Supplementary Note: Mutations at the Interface between a Nanobody and the Endoribonuclease YbeY

The most distinctive feature of this site is a glutamate on a surface helix, an acidic residue set beside greasy isoleucine, valine and leucine side chains. A binder here has to satisfy a charge and cover a hydrophobic patch at once. The target is the endoribonuclease YbeY from Pseudobdellovibrionaceae, and the binder is a nanobody. All structures and binding outcomes described here are computed from models of the complex; none is measured.

Target sequence: MKVNIVNEPEKLLSAPQLKKLVQRICRYFAVKKIRNRQMLLKKKELTVVFLSRAEMKTINYQFRKKNKPTDILSFASGDPESLGELLLCLPVLEEQAKRQQHSLQHETAYMLIHGILHLLGYDHELSKAEEQLMFRLQDRCFEEISRLFRSNIQSNST
Starting nanobody sequence: QVQLVESGGGLVQAGGSLRLSCAASGFIDNLIFAWWYRQAPGKEREWVAAILLSSGSTWYADSVKGRFTISRDNAKNTVYLQMNSLKPEDTAVYYCNVLRLIGEGYSDNYWGQGTQVTVSA

Folding the sequences together gives this model.
Amino acid sequence: MKVNIVNEPEKLLSAPQLKKLVQRICRYFAVKKIRNRQMLLKKKELTVVFLSRAEMKTINYQFRKKNKPTDILSFASGDPESLGELLLCLPVLEEQAKRQQHSLQHETAYMLIHGILHLLGYDHELSKAEEQLMFRLQDRCFEEISRLFRSNIQSNST
Amino acid sequence: QVQLVESGGGLVQAGGSLRLSCAASGFIDNLIFAWWYRQAPGKEREWVAAILLSSGSTWYADSVKGRFTISRDNAKNTVYLQMNSLKPEDTAVYYCNVLRLIGEGYSDNYWGQGTQVTVSA
């Protein structure tokens, strides 16, 4: 999976580190019994874009008719070579990480896992069972990823 | 449907400049991003530049920062790529792409046919 990082933030991870993180999430799910895992094998590209509050607010209004920023938007692609786009608002993720008393790296990694599962067709809003399944998959993936990125993801957790 | 037509490619000497155009037609509501990609022979396509069509915010790959400029003319539904200080490694087919919203959590990318840029030493 080729990963494009657009507008990488200085205070999170380097672009190479972000690419490795996303690629590791994709490899993790590619060998699991999950929905649409063949897309991870066939699709060659995934794009991650970091946006300001104002930029995210504009898109969130266009897409969801909510005149406020959100943490992530995910767009599954009809392109045979692209899994889709993940749009992240780092300032919103910073606020969430502070409120939940864990690092920005932790919040971002968890949100990328969440976004990738959405690109694979999971939707926690469909049912309680779908919500529970999705959170279980997210938590298991995060545990695996945390072992690989331990010093970078968990260092600010309190 | 969205139709994209690129133009402005050609042969140029190293250090020269070219301006590419991408004209969009058809159903152009809900376009969010425009992108320029390039693909050299035997290589994977690579992202070059992006513009958020609502705000005009722009981003560039490291290989082209300071040399290339993406811009838009909303009245003409056209996106441009100004390429300055061209190098032989910029030789590729350049593709325009637009991201359009089509529903909840879904989008389509629409591609032009591409325009050849050749930079001679």

Numbering runs sequentially along each chain and does not follow an antibody scheme. The glutamate is target Glu55, with target Ile59 on the same helix. In the starting design, CDR1 and CDR2 cover this helix and the neighboring strands, while CDR3 runs along the target strand that holds Phe75 and Ala76. Each candidate below is compared with the current lead, which at first is the starting design.

Candidate 1. The mutation is Leu99→Gly, in CDR3. Leu99 lies against target Glu85. The binder with Leu99→Gly is predicted to underperform the current lead, which stays unchanged. Gly99 makes no lasting contact with the target, although binder Glu104 gains a salt bridge with target Arg64. The likely reason is that glycine has no side chain with which to cover Glu85, and the new salt bridge does not make up for it.

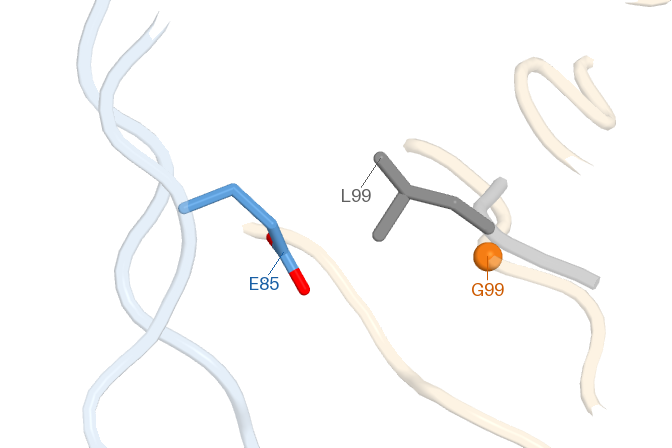
Close-up of Leu99→Gly near target Glu85, with the old side chain in gray, the new one in orange and target residues in blue. Here and below, any dashes link polar atoms that lie close in one sampled model; some don't hold up in repeat predictions, and the text doesn't count them.

Candidate 2. The mutation is Trp35→Val, in CDR1. Trp35 spreads over target Val6, Thr47 and Val49. With Trp35→Val applied, binding to the target is presumably much reduced, and the mutation is not kept. The model no longer settles on a reliable placement of the binder, so no new contacts can be read. Valine offers far less surface than tryptophan, which probably leaves this strand patch poorly covered.

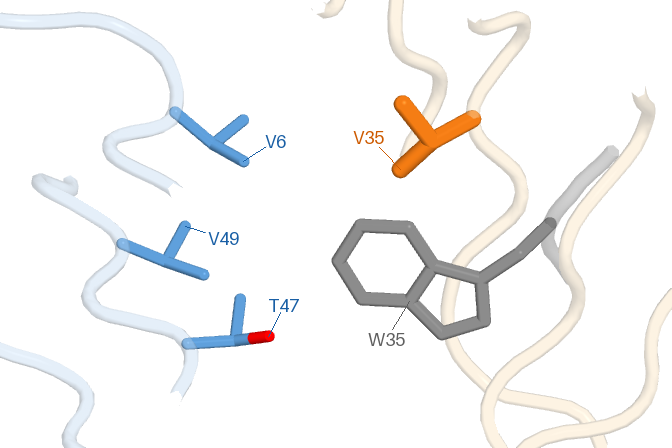
Close-up of Trp35→Val with target Val6, Thr47 and Val49.

Candidate 3. Two mutations come together, Phe33→Ile in CDR1 and Ser54→Arg in CDR2. Phe33 rests on target Ile59 and Leu87; Ser54 only grazes target Thr58. Should Phe33→Ile + Ser54→Arg be adopted, the model predicts that the target will be held far more weakly, so the lead stands. Ile33 keeps Leu87 but not Ile59, and binder Leu52 also loses Ile59. Arg54 reaches Thr58 and Gln62, and Trp59 gains a hydrogen bond to Asn7. Thinner cover over Ile59 may be the cause, but the two mutations cannot be separated here.

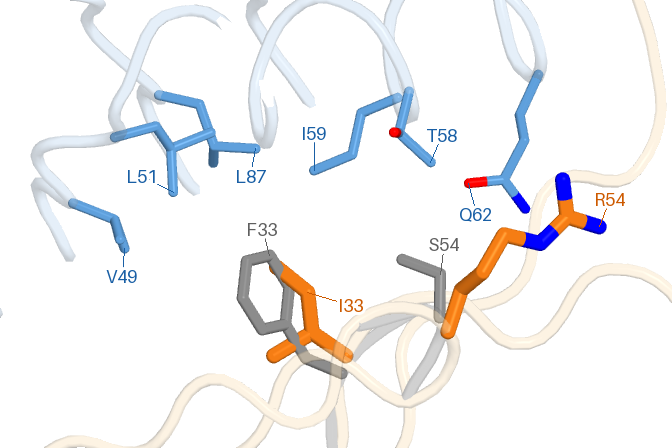
Close-up of Phe33→Ile + Ser54→Arg, with target Val49, Leu51, Thr58, Ile59, Gln62 and Leu87.

Candidate 4. The paired mutations are Ser55→Lys and Ser57→His, both in CDR2. Binder Ser57 hydrogen-bonds to target Glu55, while binder Ser55 sits at the fringe of the same glutamate. When Ser55→Lys + Ser57→His is introduced into the current lead, binding to the target is predicted to be severely weakened, and neither mutation is carried forward. The modeled complex loses its definition, so the fate of the hydrogen bond is unknown. Both new side chains are much larger than serine, and one or both may be too bulky for this spot.

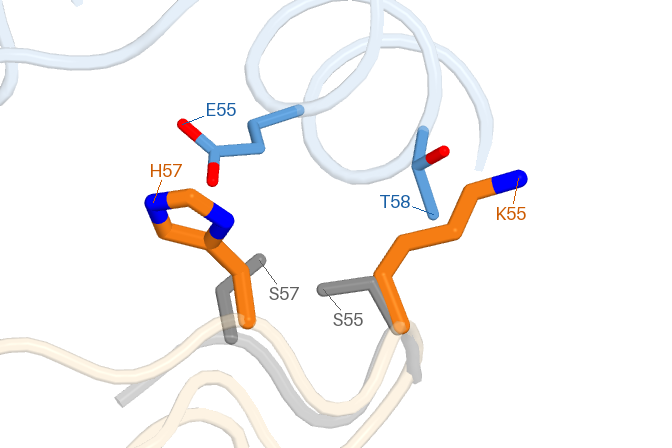
Close-up of Ser55→Lys + Ser57→His, with target Glu55 and Thr58.

Candidate 5. The mutation is Leu52→Tyr, in CDR2. Leu52 nestles against target Glu55 and Ile59. It is through Leu52→Tyr that the binder is modified, and its predicted affinity for the target falls sharply; leucine is retained. No dependable arrangement of the interface emerges. Tyrosine is larger than leucine and carries a polar hydroxyl, so it may fit badly against the helix.

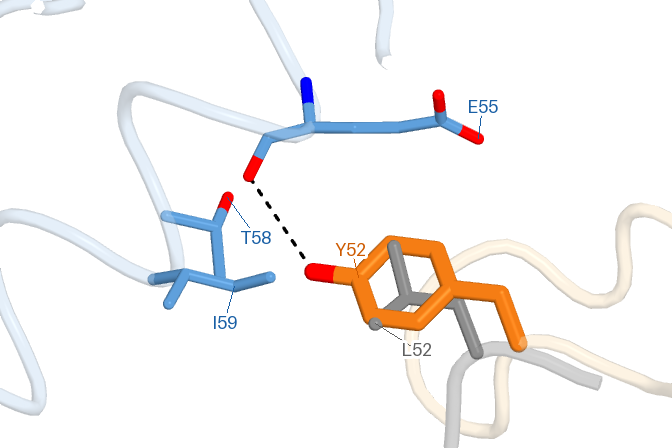
Close-up of Leu52→Tyr, with target Glu55, Thr58 and Ile59.

Candidate 6. The mutation is Phe33→Tyr, in CDR1. In the current lead, Phe33 covers target Ile59 and Leu87. Given Phe33→Tyr, the model would expect binding that is greatly diminished, and phenylalanine stays. The predicted complex is again too uncertain to interpret. Tyrosine keeps the aromatic ring but adds a hydroxyl, and that polar group is probably unwelcome between two hydrophobic side chains.

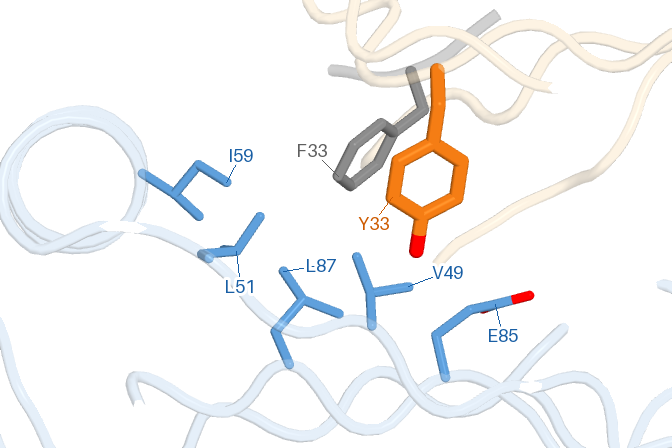
Close-up of Phe33→Tyr, with target Val49, Leu51, Ile59, Glu85 and Leu87.

Candidate 7. The mutation is Ser57→Arg, in CDR2, where serine hydrogen-bonds to target Glu55. The binder with Ser57→Arg is predicted to underperform the current lead by a wide margin, and it is set aside. Arg57 does form a salt bridge with Glu55 and a hydrogen bond to Asn7. Elsewhere, however, Trp35 loses Val6 and Val49, and Trp59 loses Glu55, while Leu99 gains Phe75 and Trp111 gains Asp79. The long arginine probably disturbs the neighboring aromatic contacts, at a cost greater than the gain in charge pairing.

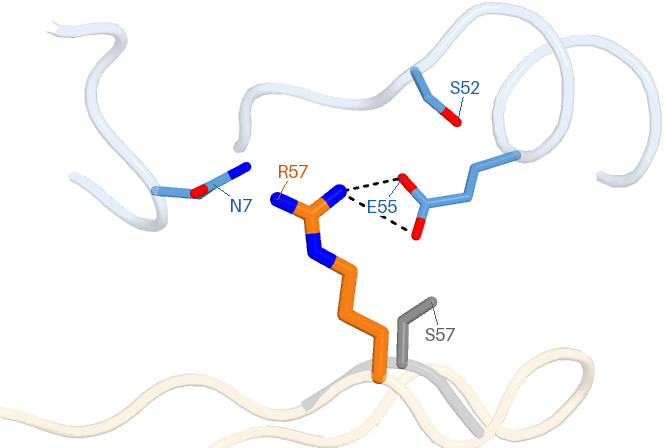
Close-up of Ser57→Arg, with target Asn7, Ser52 and Glu55.

Candidate 8. The mutation is Phe33→Val, in CDR1, again replacing the side chain that covers target Ile59 and Leu87. With Phe33→Val applied, binding to the target is presumably much reduced, and the lead does not change. Val33 holds no stable contact with the target. Trp35 loses Val49, Trp47 loses Val6, and Leu52 exchanges Ile59 for Leu51. Valine is hydrophobic but small, and it probably cannot fill the space left by phenylalanine.

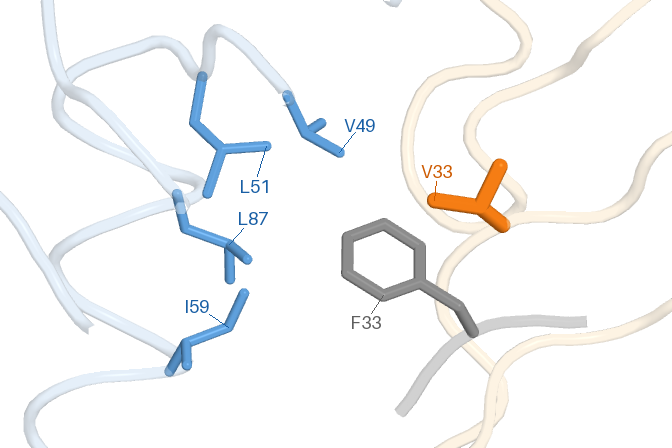
Close-up of Phe33→Val, with target Val49, Leu51, Ile59 and Leu87.

Candidate 9. The mutation is Leu52→Arg, in CDR2, at the position that lies on target Glu55 and Ile59. Should Leu52→Arg be adopted, the target will, by prediction, be held far more weakly, so leucine remains. The model finds no trustworthy binding arrangement. Arginine could in principle pair with Glu55, but it is long and charged, and it is probably a poor replacement for leucine against Ile59.

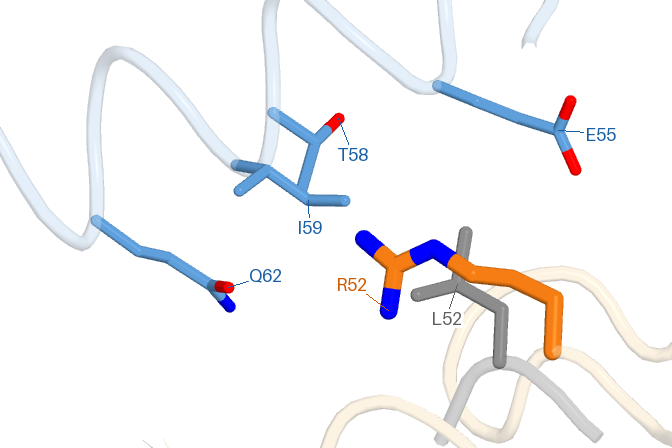
Close-up of Leu52→Arg, with target Glu55, Thr58, Ile59 and Gln62.

Candidate 10. The mutation is Ser107→Asp, in CDR3. Ser107 touches target Phe75, and its backbone hydrogen-bonds to the backbone of Ala76. When Ser107→Asp is introduced into the current lead, binding to the target is predicted to be severely weakened, and serine is kept. The interface can no longer be modeled with assurance. Target Glu85 is close by, so a second negative charge probably meets repulsion.

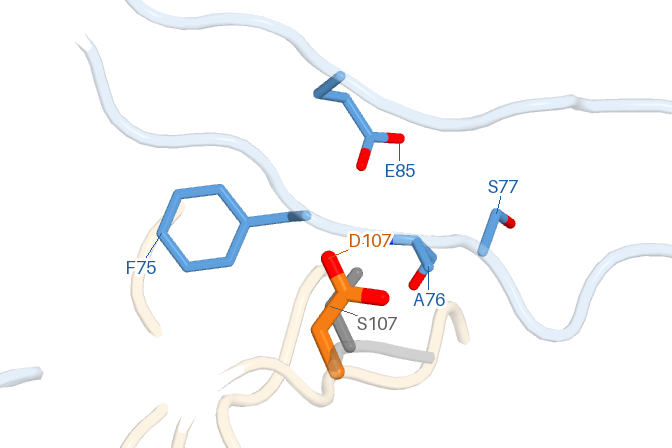
Close-up of Ser107→Asp, with target Phe75, Ala76, Ser77 and Glu85.

Candidate 11. The mutation is Gly103→Val, in CDR3. Gly103 makes only marginal contact with target Phe63. It is through Gly103→Val that the binder is modified, and its predicted affinity for the target rises; Val103 enters the new lead. Val103 is just as marginal to Phe63 as glycine was, so the contacts do not explain the gain.

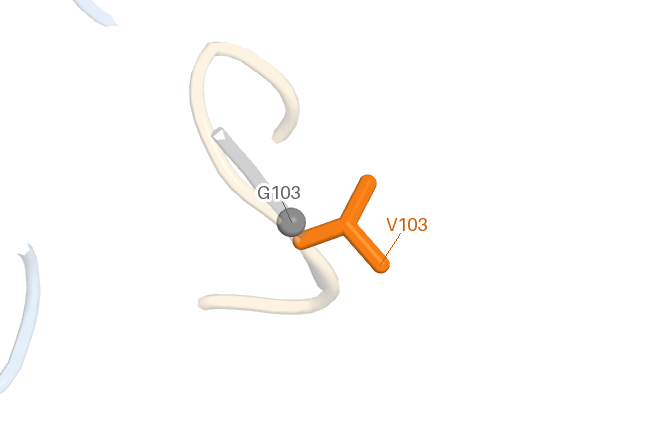
Close-up of Gly103→Val, where no target residue is close enough to be drawn.

Candidate 12. Two CDR3 mutations are combined, Leu99→His and Ser107→Tyr. Leu99 covers target Glu85; Ser107 touches Phe75 and hydrogen-bonds to the backbone of Ala76 through both its backbone and its side chain. Given Leu99→His + Ser107→Tyr, the model would expect binding that is roughly unaltered, and the lead is retained. His99 still lies on Glu85. Tyr107 keeps Phe75 and the backbone pairing and adds Glu85, while Tyr106 gains contact with Ala76 and Asn109 with Asp79. Preserved contacts probably explain the even result, though either mutation could be masking the other.

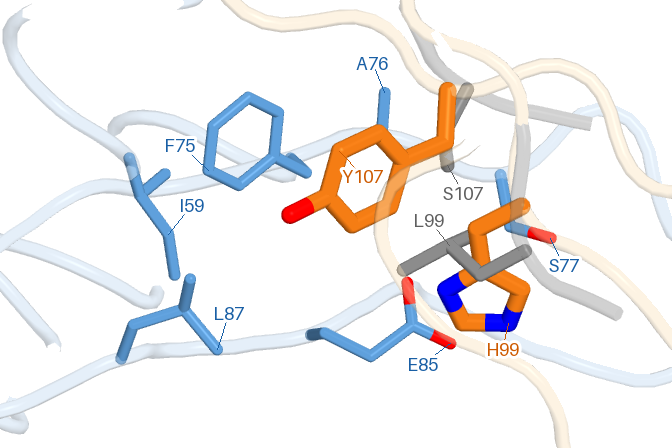
Close-up of Leu99→His + Ser107→Tyr, with target Ile59, Phe75, Ala76, Ser77, Glu85 and Leu87.

Candidate 13. Ser57→Arg returns, now alongside Val103. Binder Ser57 still hydrogen-bonds to target Glu55. The binder with Ser57→Arg is predicted to underperform the current lead, again by a wide margin, and serine stays. Arg57 repeats its salt bridge with Glu55 and its hydrogen bond to Asn7. Trp59 loses Glu55 and Leu99 loses Glu85, while Leu101 gains Gln62. As before, the bulk of arginine probably costs more in neighboring contacts than its charge returns.

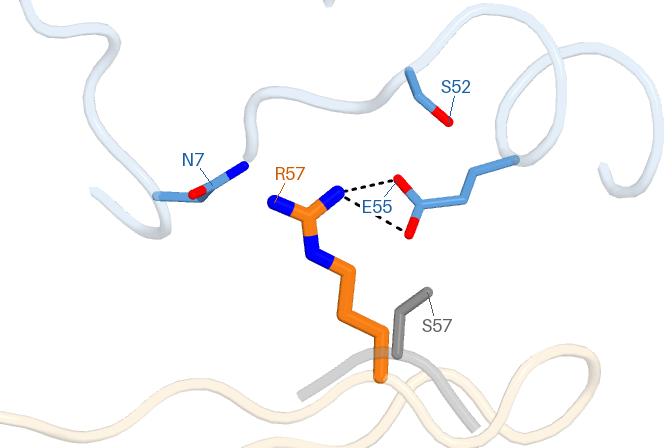
Close-up of Ser57→Arg in the Val103 background, with target Asn7, Ser52 and Glu55.

Candidate 14. The mutations are Ile32→Leu in CDR1 and Ser55→Ala in CDR2. Ile32 lies on target Ile59; binder Ser55 just brushes target Glu55. With Ile32→Leu + Ser55→Ala applied, binding to the target is presumably enhanced, and both mutations join the lead. Leu32 and Ala55 keep the contacts of their predecessors. Asn30 gains Phe63 and Glu104 gains a salt bridge with Arg64, although Trp35 loses Val49. The added contacts at the edge may help, but the share owed to each mutation is unknown.

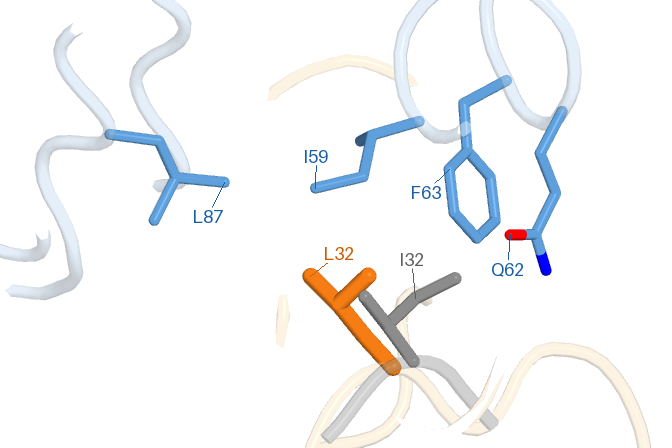
Close-up of Ile32→Leu, with target Ile59, Gln62, Phe63 and Leu87.

Candidate 15. The mutation is Ser107→Asn, in CDR3. In this lead, the backbone of Ser107 pairs with the backbones of target Ala76 and Gly78, and a further hydrogen bond reaches Glu85. Should Ser107→Asn be adopted, the target will, by prediction, be held more weakly, and serine remains. Asn107 keeps all these hydrogen bonds and adds Phe75, and Trp35 regains Val49. But Asn30 loses Phe63 and Glu104 loses Arg64, which may account for the drop.

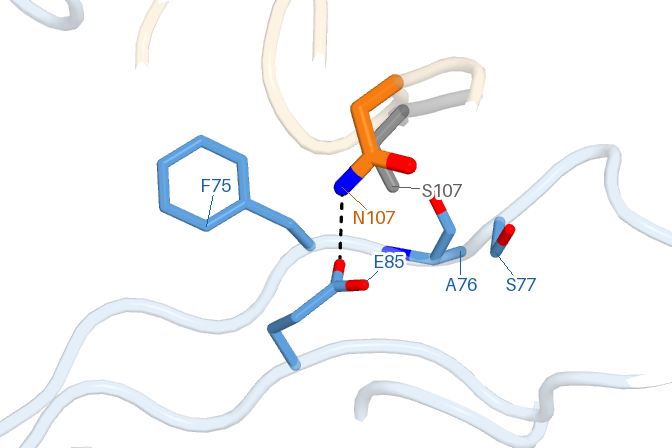
Close-up of Ser107→Asn, with target Phe75, Ala76, Ser77 and Glu85.

Candidate 16. The mutation is Val103→Gly, which restores the original CDR3 residue. Val103 has no stable contact with the target. When Val103→Gly is introduced into the current lead, binding to the target is predicted to be improved, and Gly103 is carried forward. Glycine touches nothing either, and the only listed change is that Glu104 no longer packs against Arg64. The contacts do not explain the gain.

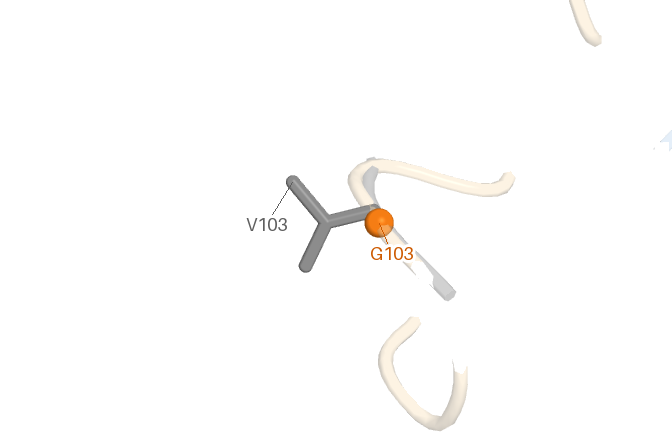
Close-up of Val103→Gly, where no target residue is close enough to be drawn.

The last lead is the best design overall, and it is predicted to bind far better than the starting design. It differs from the start only by Ile32→Leu and Ser55→Ala.

Final nanobody sequence: QVQLVESGGGLVQAGGSLRLSCAASGFIDNLLFAWWYRQAPGKEREWVAAILLSAGSTWYADSVKGRFTISRDNAKNTVYLQMNSLKPEDTAVYYCNVLRLIGEGYSDNYWGQGTQVTVSA

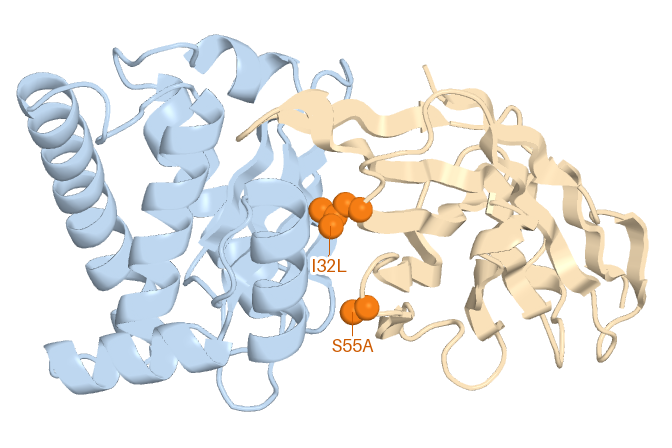
The whole final complex, with the target in pale blue, the binder in pale orange and the side chains that differ from the start as orange spheres.

What this target wants from a binder. The predictions favor a hydrophobic core made by CDR1 and CDR2. Position 33 needs phenylalanine: tyrosine and valine are both predicted to be much worse, as is isoleucine, though that was tried only beside a second mutation. Position 35 favors tryptophan over valine, and position 52 favors leucine over tyrosine or arginine. At position 32, leucine serves well against target Ile59, though its benefit is not separated from that of Ala55.

Around target Glu55, the predictions favor a small residue at position 57. Serine supplies a hydrogen bond there, and arginine fails twice despite its salt bridge. In CDR3, position 99 should keep a side chain over target Glu85, since glycine is worse; histidine appears tolerable, but only in combination. Position 107 favors serine over asparagine and, more strongly, over aspartate, so added negative charge near Glu85 is best avoided. Tyrosine there is tested only alongside His99. Position 103 gives no fixed rule: valine is preferred in one background and glycine in another, with no contact to explain either.